# Tuning a nanobody against a HicB-like antitoxin

The target is a HicB-like antitoxin domain-containing protein from Secundilactobacillus malefermentans: MQNDMVSYPAVLTPLENDHFLISFPDIPGAFATAPCLSDAFSLAVDTLGSALLDRPNLPLPSDPPKNQFGPDGSLTILISVDLTHVA

The binder starts as this nanobody, numbered sequentially along its chain: EVQLVESGGGLVQAGGSLRLSCAASGFTGPIDLMYWYRQAPGKEREWVAAITYDERQLYADSVKGRFTISRDNSKNTVYLQMNSLKPEDTAVYYCNVQVPTRGGHYDRYWGQGTQVTVSS

Computed backbone of the complex, before any changes:
């Protein structure tokens, strides 16, 4: 069975000019920036998919925090990607 | 034509410093994220540092406090100042850039790498 969904927490951190930094705590180096929150979801999926293609072994995902809002104004969401459709 | 050219690698004694540069050319718009990665022989490539267009710096835990990433947006160039070098920092260092495309996606481009060797 090769059609597996994997999920990782993504942290959306506010930047200047209402942009957002997208980061994945379990995947070092997986970043993107988005000009608005609505773009951030699509960019997060693309970022996660691309980052996983570069790895021979997938990192163990962390559990998302109970409170998705951080003290720095960040937001943590769960991002899922289907590994059979990562291009 | 898109090119990324790393420079500044070399042989250095432990405790020493090196400054890497990567010049990006052939891009028609702004480069969003710029990165340094490294790969030691027999190991997986690992992320070292990243910098956003507005110059927010991001570091791997293994280099925090020793390495400083910076960029010059007028030259599309990213730098890595490496201080307090250790033998475990020995690797080929690659720059990588992330360029936005339509529809909320990115293209990524890699350089050819520059060798850093830290002797004890």
């Amino acid at each position: 069975m090769q059609n597996d969904m994997v999920s990782y927490p993504a942290v959306l951190t506010p930047l200047e000019n209402d942009h957002f930094l997208i980061s994945f705590p379990d995947i070092p180096g997986a970043f993107a920036t988005a000009p608005c929150l609505s773009d951030a979801f699509s960019l997060a999926v693309d970022t996660l998919g691309s980052a996983l293609l570069d790895r021979p072994n997938l990192p163990l995902p962390s559990d998302p925090p109970k409170n998705q809002f951080g003290p720095d104004g960040s937001l943590t969401i769960l991002i899922s990607v289907d590994l059979t459709h990562v291009a | 034509e898109v090119q990324l050219v790393e420079s500044g690698g070399g042989l250095v004694q432990a405790g020493g410093s090196l400054r890497l540069s990567c010049a990006a050319s052939g891009f028609t718009g702004p480069i969003d994220l710029m990165y340094w990665y490294r790969q030691a022989p027999g190991k997986e490539r690992e992320w070292v540092a990243a910098i956003t267009y507005d110059e927010r710096q991001l570091y791997a835990d293994s280099v925090k406090g020793r390495f400083t990433i910076s960029r010059d947006n007028s030259k599309n160039t990213v730098y890595l100042q490496m201080n307090s070098l250790k033998p475990e920092d020995t690797a080929v260092y690659y720059c990588n850039v992330q360029v936005p495309t339509r529809g909320g996606h990115y293209d990524r481009y890699w350089g050819q790498g520059t060798q850093v060797t830290v002797s004890s």

The target site includes a strand bearing Phe31, Ala32 and Thr33, the loop just before it, and strand residues Leu15 and Leu21. A helix contributes Asp39, Ser42, Leu43 and Asp46. Initially, the binder's Leu33, Tyr35, Trp47, Ala50 and Leu58 surround target Phe31, while CDR3 reaches the helix.

No design here has been made or assayed, so every structure and binding effect is a prediction. Each variant is compared with the parent sequence, meaning the best design so far.

## 1. Gly104Thr/Tyr106Arg

What does Gly104Thr/Tyr106Arg do in CDR3? It is predicted to be beneficial and becomes the parent sequence. Where glycine only grazed the target helix, Thr104 rests against Ser42 and Leu43 and hydrogen-bonds to Asp46. Arg106 keeps the tyrosine's contacts with target Leu43 and the Thr33 backbone, but loses those with Ala32 and Asp46. Added packing and a positive charge near an acidic helix could both help.

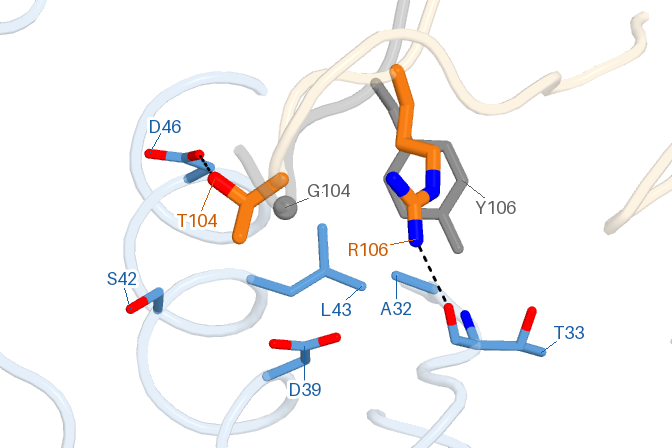
Gly104Thr/Tyr106Arg near target Thr33, Leu43 and Asp46, with old side chains gray, new ones orange and target residues blue. In every panel, a dashed line is a polar contact in that particular model; some don't hold up in repeat predictions, and the text doesn't count them.

## 2. Asp32Ser/Tyr35His

How does CDR1 respond to Asp32Ser/Tyr35His? The pair is predicted to weaken binding. Ser32 sits more closely against target Thr33 than the aspartate did. However, Tyr35 both packed against target Phe31 and hydrogen-bonded to its backbone, and the shorter histidine scarcely reaches it, which plausibly explains the loss.

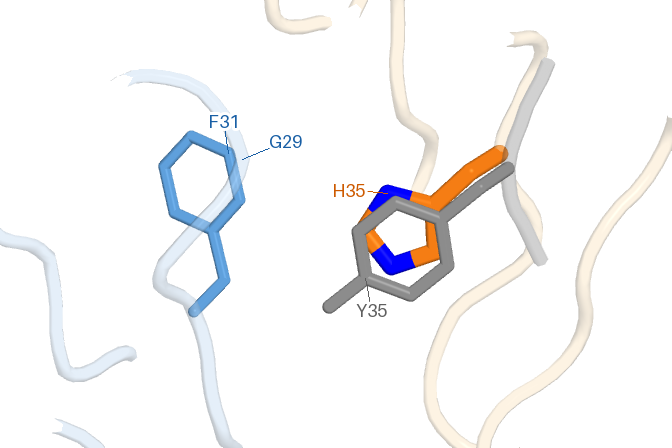
Tyr35His beside target Gly29 and Phe31.

## 3. Arg56Leu/Thr104Ser

What follows from Arg56Leu/Thr104Ser, in CDR2 and CDR3? The result is predicted to be neutral, and the parent stays. Leu56 gives up the arginine's hydrogen bond to the target Pro14 backbone and only brushes Leu15. Ser104 still meets target Ser42 and Leu43 but drops the bond to Asp46. The binder's His105 bonds to Asp46 instead, perhaps compensating.

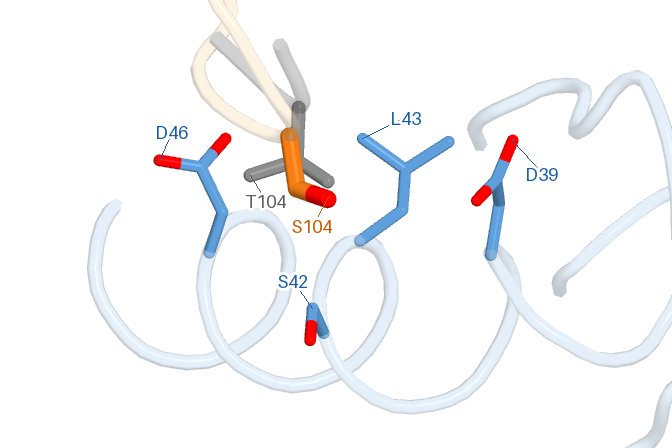
Thr104Ser near target Ser42, Leu43 and Asp46.

## 4. Thr52Leu/Glu55Gly/Gly103Lys

How does Thr52Leu/Glu55Gly/Gly103Lys fare across CDR2 and CDR3? It outperforms in silico and is carried forward. Thr52 touched only target Thr33, whereas the longer leucine also reaches the hydrophobic Leu15 and Leu21. Lys103 forms a salt bridge with target Asp39, where glycine made no lasting contact. Position 55 stays off the target throughout, while binder His105 and Arg106 gain hydrogen bonds to Asp46. Both the packing and the charge pairing look useful, though their effects are not separated.

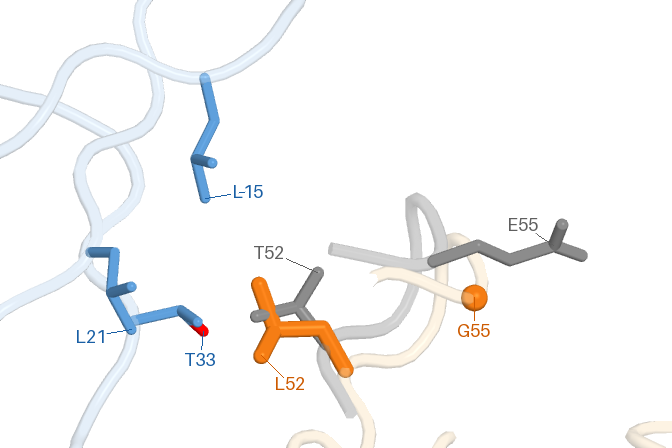
Thr52Leu/Glu55Gly with target Leu15, Leu21 and Thr33.

## 5. Leu52His/Arg56Gly

What is the effect of Leu52His/Arg56Gly in CDR2? It brings a large predicted loss. His52 retains target Thr33 but lets go of Leu15 and Leu21, and Gly56 removes the arginine's faint contact with Pro14 and Leu15. Leaving the two target leucines uncovered is a likely cost.

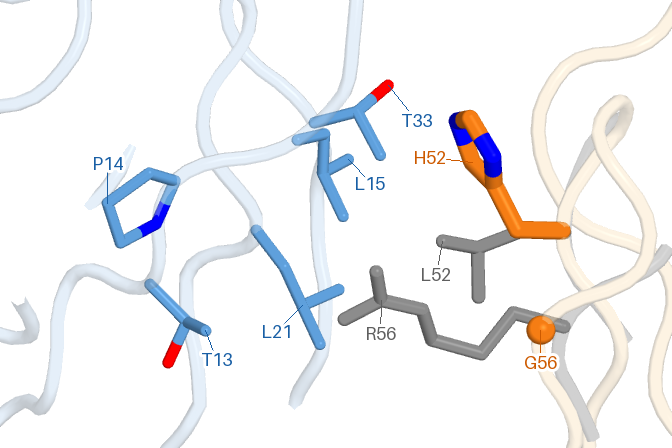
Leu52His/Arg56Gly near target Leu15, Leu21 and Thr33.

## 6. Asp32Ala/Arg106Pro

What happens with Asp32Ala/Arg106Pro, in CDR1 and CDR3? It is predicted to be strongly deleterious, and no reliable complex emerges. Asp32 only grazed target Thr33, but Arg106 bonded to the Thr33 backbone, lay against Leu43 and used its own backbone to bond to Asp46. Proline lacks both that reach and a backbone NH, so it is the likelier cause.

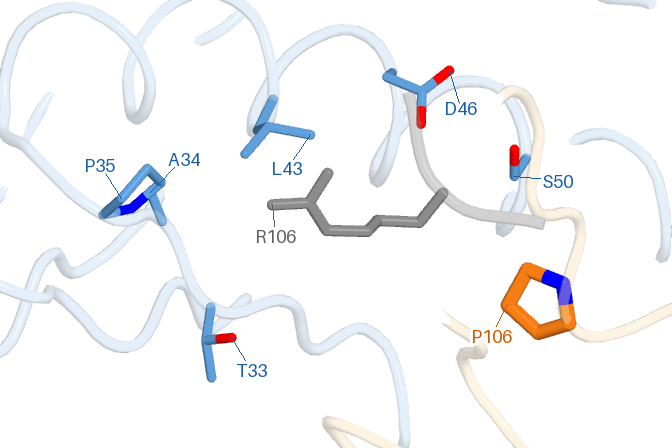
Arg106Pro overlaid on the parent's pose, near target Thr33, Leu43 and Asp46.

## 7. Arg56Tyr/Lys103Gly

Where does Arg56Tyr/Lys103Gly, in CDR2 and CDR3, leave the design? It underperforms in silico. Tyr56 lies against target Leu15 more fully than arginine did, but Gly103 forfeits the salt bridge to Asp39, and binder His105 loses Asp46. The looser hold on the helix may outweigh the new packing.

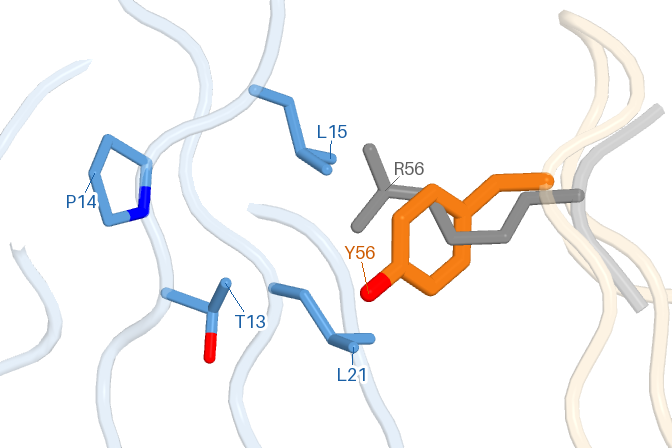
Arg56Tyr near target Pro14, Leu15 and Leu21.

## 8. Leu58Asn/Arg106Tyr

What comes of Leu58Asn/Arg106Tyr, in CDR2 and CDR3? The pair is predicted to weaken binding sharply, and the binder cannot be placed with confidence. Polar asparagine replaces a leucine that rested on target Phe31. Tyrosine at 106 docked in the starting design, so suspicion leans toward position 58, though losing the arginine may contribute.

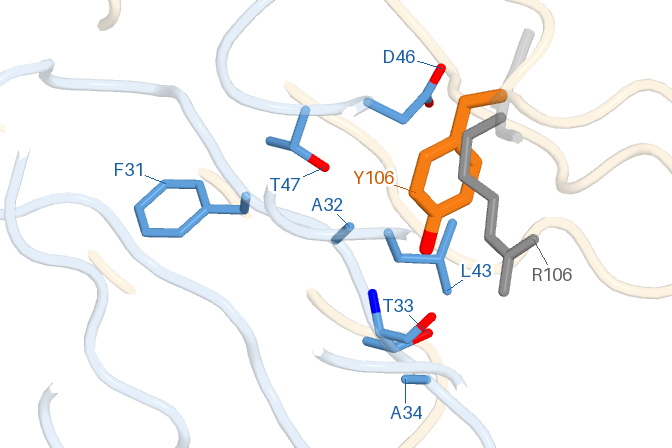
Arg106Tyr overlaid on the parent's pose, near target Thr33, Leu43 and Asp46.

## 9. Arg106Lys/Arg108Asn

How does CDR3 take Arg106Lys/Arg108Asn? The outcome is a predicted loss, with the binder shifting position. Lys106 keeps the charge but none of the arginine's bonds to target Thr33 and Asp46, and Asn108 loses a light contact with Gly29 and Phe31. Binder Tyr35 and Gln98 also release the Phe31 backbone. Positive charge alone may be insufficient at 106.

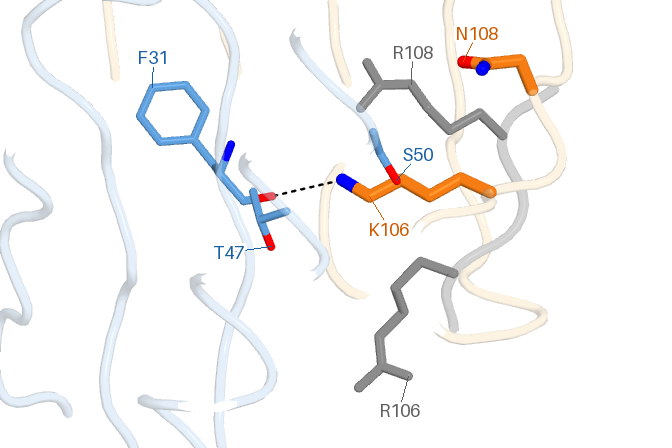
Arg106Lys/Arg108Asn near target Phe31, Thr47 and Ser50, with the parent overlaid on the variant's pose.

## 10. Asp32Asn/Ala50Tyr/Arg56Ile

What does Asp32Asn/Ala50Tyr/Arg56Ile do to CDR1 and CDR2? It underperforms badly in silico, with no dependable docking. Asp32 and Arg56 made only glancing contacts, whereas Ala50 sat directly against target Phe31. A tyrosine there probably crowds the ring, although the substitution is not tested alone.

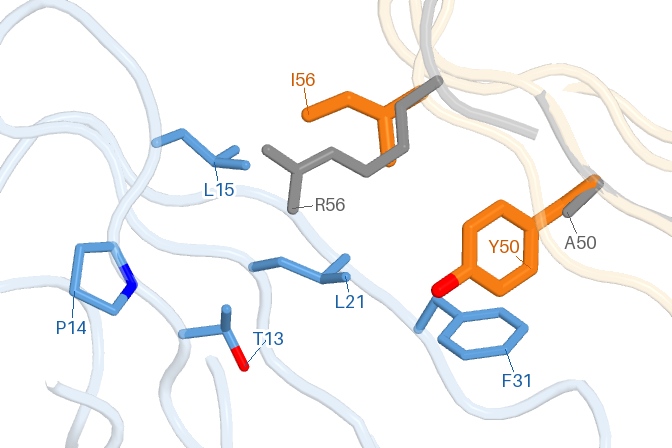
Ala50Tyr/Arg56Ile overlaid on the parent's pose, near target Leu15, Leu21 and Phe31.

## 11. Asp32Tyr/Leu33Ser

How does Asp32Tyr/Leu33Ser play out in CDR1? It is predicted to be strongly deleterious. Tyr32 reaches target His19, Thr33 and Pro35, while Ser33 trades the leucine's packing on Phe31 and Ala32 for a hydrogen bond to Thr33. The binder shifts, costing Ala50 its contact with target Phe31 and Tyr35 its backbone bond. New peripheral contacts apparently cannot replace the central ones.

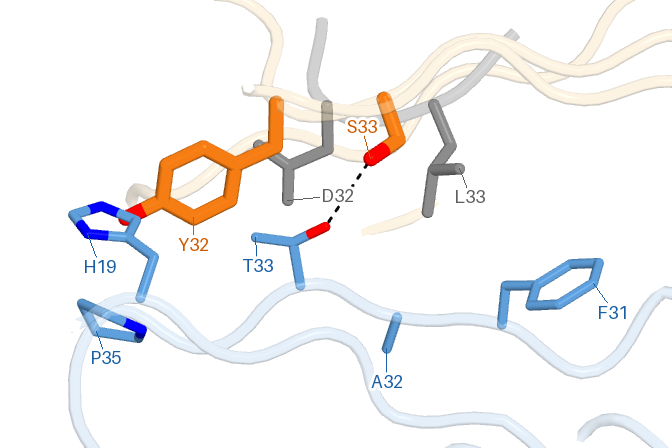
Asp32Tyr/Leu33Ser near target His19, Phe31, Thr33 and Pro35.

## 12. Leu33Val/Leu58Gly

What results from Leu33Val/Leu58Gly, in CDR1 and CDR2? A large predicted loss follows, and the binding mode becomes uncertain. Both leucines pressed on target Phe31. Shortening one side chain and removing the other probably leaves the ring poorly enclosed.

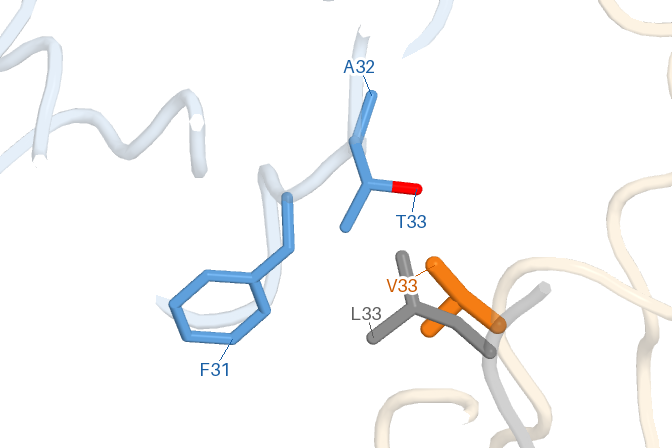
Leu33Val beside target Phe31, Ala32 and Thr33.

## 13. Lys103Asn/Thr104Asp

What about Lys103Asn/Thr104Asp in CDR3? It is predicted to be neutral, so the parent is retained. Asn103 still lies against target Asp39 without the salt bridge, and Asp104 only skims the helix where threonine rested on Ser42. Binder Arg108 gains a salt bridge with Asp46 and a hydrogen bond to Ser50, which may offset those losses. The Asp39 salt bridge thus seems replaceable.

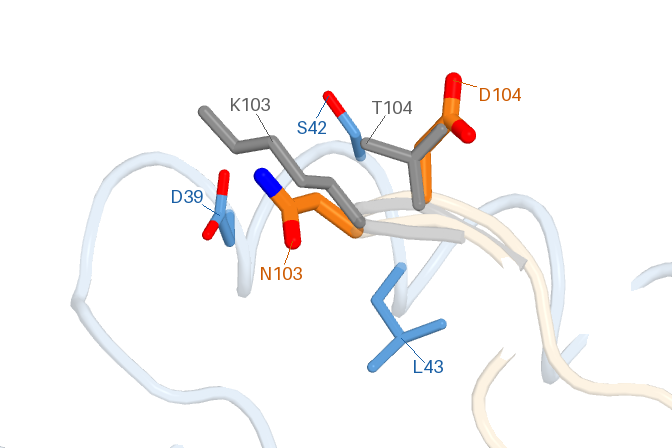
Lys103Asn/Thr104Asp near target Asp39, Ser42 and Leu43.

## 14. Leu58Val/Thr104Tyr/Arg106Tyr

How does Leu58Val/Thr104Tyr/Arg106Tyr, spanning CDR2 and CDR3, compare? It is predicted to weaken binding greatly and gives no trustworthy complex. Valine may fall short of target Phe31, while the two tyrosines put bulky rings where Thr104 met Ser42 and Arg106 met Leu43. Any of these could be responsible.

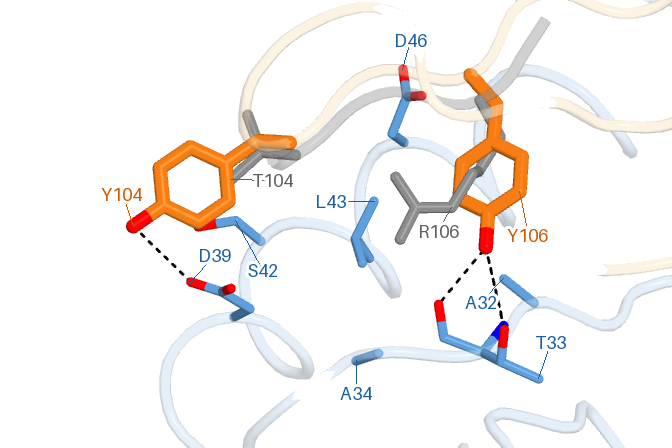
Thr104Tyr/Arg106Tyr near target Thr33, Ser42, Leu43 and Asp46.

## 15. Leu52Lys/Arg106Gln

What does Leu52Lys/Arg106Gln bring to CDR2 and CDR3? The pair is predicted to be highly deleterious, leaving the binder's placement unresolved. Lysine puts a charge where leucine covered target Leu15 and Leu21. Glutamine is uncharged and may be too short to span Thr33 and the target helix as arginine did.

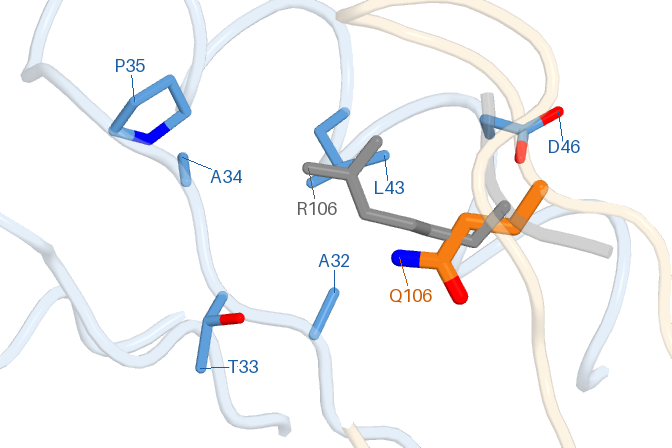
Arg106Gln near target Thr33, Leu43 and Asp46.

## 16. Asp32Gly/Leu33Phe/Leu58Ala

How do CDR1 and CDR2 respond to Asp32Gly/Leu33Phe/Leu58Ala? The variant falls far behind in silico, with no convincing bound arrangement. Gly32 removes only a marginal contact with target Thr33. The other substitutions enlarge one leucine against target Phe31 and shrink another, possibly creating both crowding and a gap.

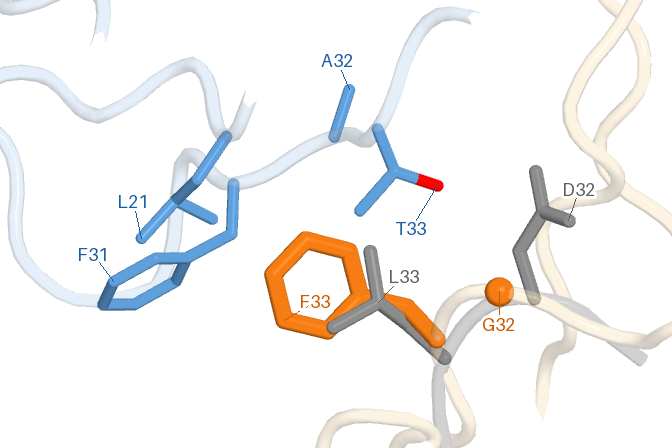
Asp32Gly/Leu33Phe near target Phe31, Ala32 and Thr33.

## 17. Leu33Ile/Asp107Val

What is the outcome of Leu33Ile/Asp107Val, in CDR1 and CDR3? It is predicted to strengthen binding and becomes the parent sequence. Ile33 meets target Phe31 and Ala32 just as leucine did, and neither residue at 107 holds the target, so these contacts do not explain the gain. Elsewhere, binder Arg56, Leu58 and Thr104 settle against target Leu15, Leu21 and Asp39, respectively. A subtly better fit, or less negative charge facing an acidic target, could contribute.

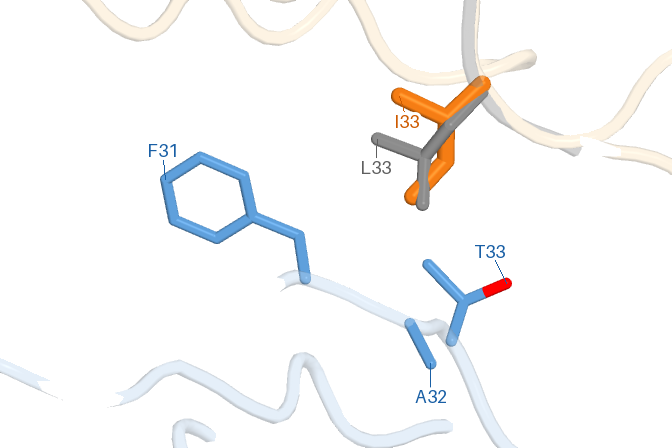
Leu33Ile beside target Phe31, Ala32 and Thr33.

## 18. Arg106Phe/Arg108His

What does Arg106Phe/Arg108His do in CDR3? It is predicted to be deleterious. Phe106 packs against target Leu43 and Thr47 but loses the hydrogen bonds to Thr33 and Asp46. His108 loses the arginine's bond to the target Gly29 backbone, and binder Tyr37 loses its bond there too. Hydrophobic contact seems a poor exchange for these polar links.

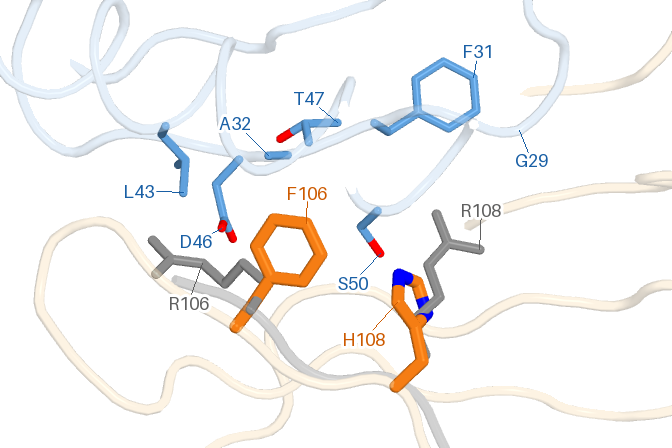
Arg106Phe/Arg108His near target Gly29, Leu43, Asp46 and Thr47.

## The resulting design

Variant 17 is the best overall and far outperforms the starting nanobody in silico, with a confidently modelled interface. It carries Leu33Ile/Thr52Leu/Glu55Gly/Gly103Lys/Gly104Thr/Tyr106Arg/Asp107Val.

Its sequence is: EVQLVESGGGLVQAGGSLRLSCAASGFTGPIDIMYWYRQAPGKEREWVAAILYDGRQLYADSVKGRFTISRDNSKNTVYLQMNSLKPEDTAVYYCNVQVPTRKTHRVRYWGQGTQVTVSS

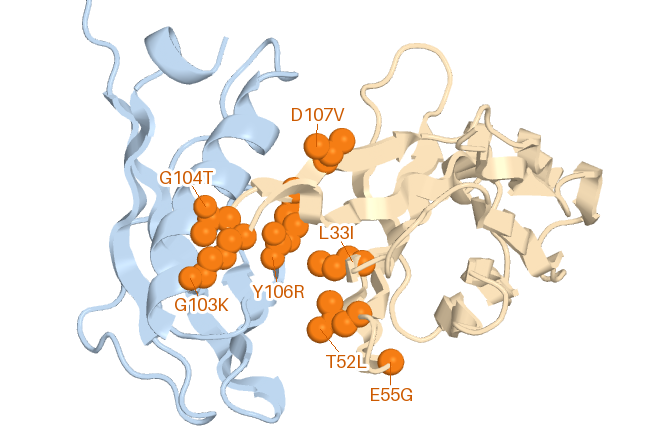
The whole final complex, with the target pale blue, the binder pale orange and side chains that differ from the start as orange spheres.

## What this target wants

Substitutions always came in groups, so individual preferences are inferences. The predictions favor a snug enclosure of target Phe31: isoleucine or leucine at binder position 33, a small Ala50, and Tyr35, Trp47 and Leu58 around the ring. They also favor leucine at 52, covering target Leu15 and Leu21.

Hydrogen bonds to the target backbone complete the modelled fit, with binder Tyr35 and Gln98 reaching Phe31, Tyr37 and Arg108 reaching Gly29, and Arg106 reaching Thr33. Along the acidic helix, the predictions favor Arg106, His105 and a compact residue at 104. Lys103 pairs with target Asp39, though asparagine is tolerated in one combination.

The changes to avoid are shrinking Leu58, adding bulk at 50, placing polar residues at 33 or 52, and replacing Tyr35 or Arg106, since every variant containing one is a predicted loss. The same holds for replacing Asp32, although its slight contact suggests the accompanying substitutions may be the cause.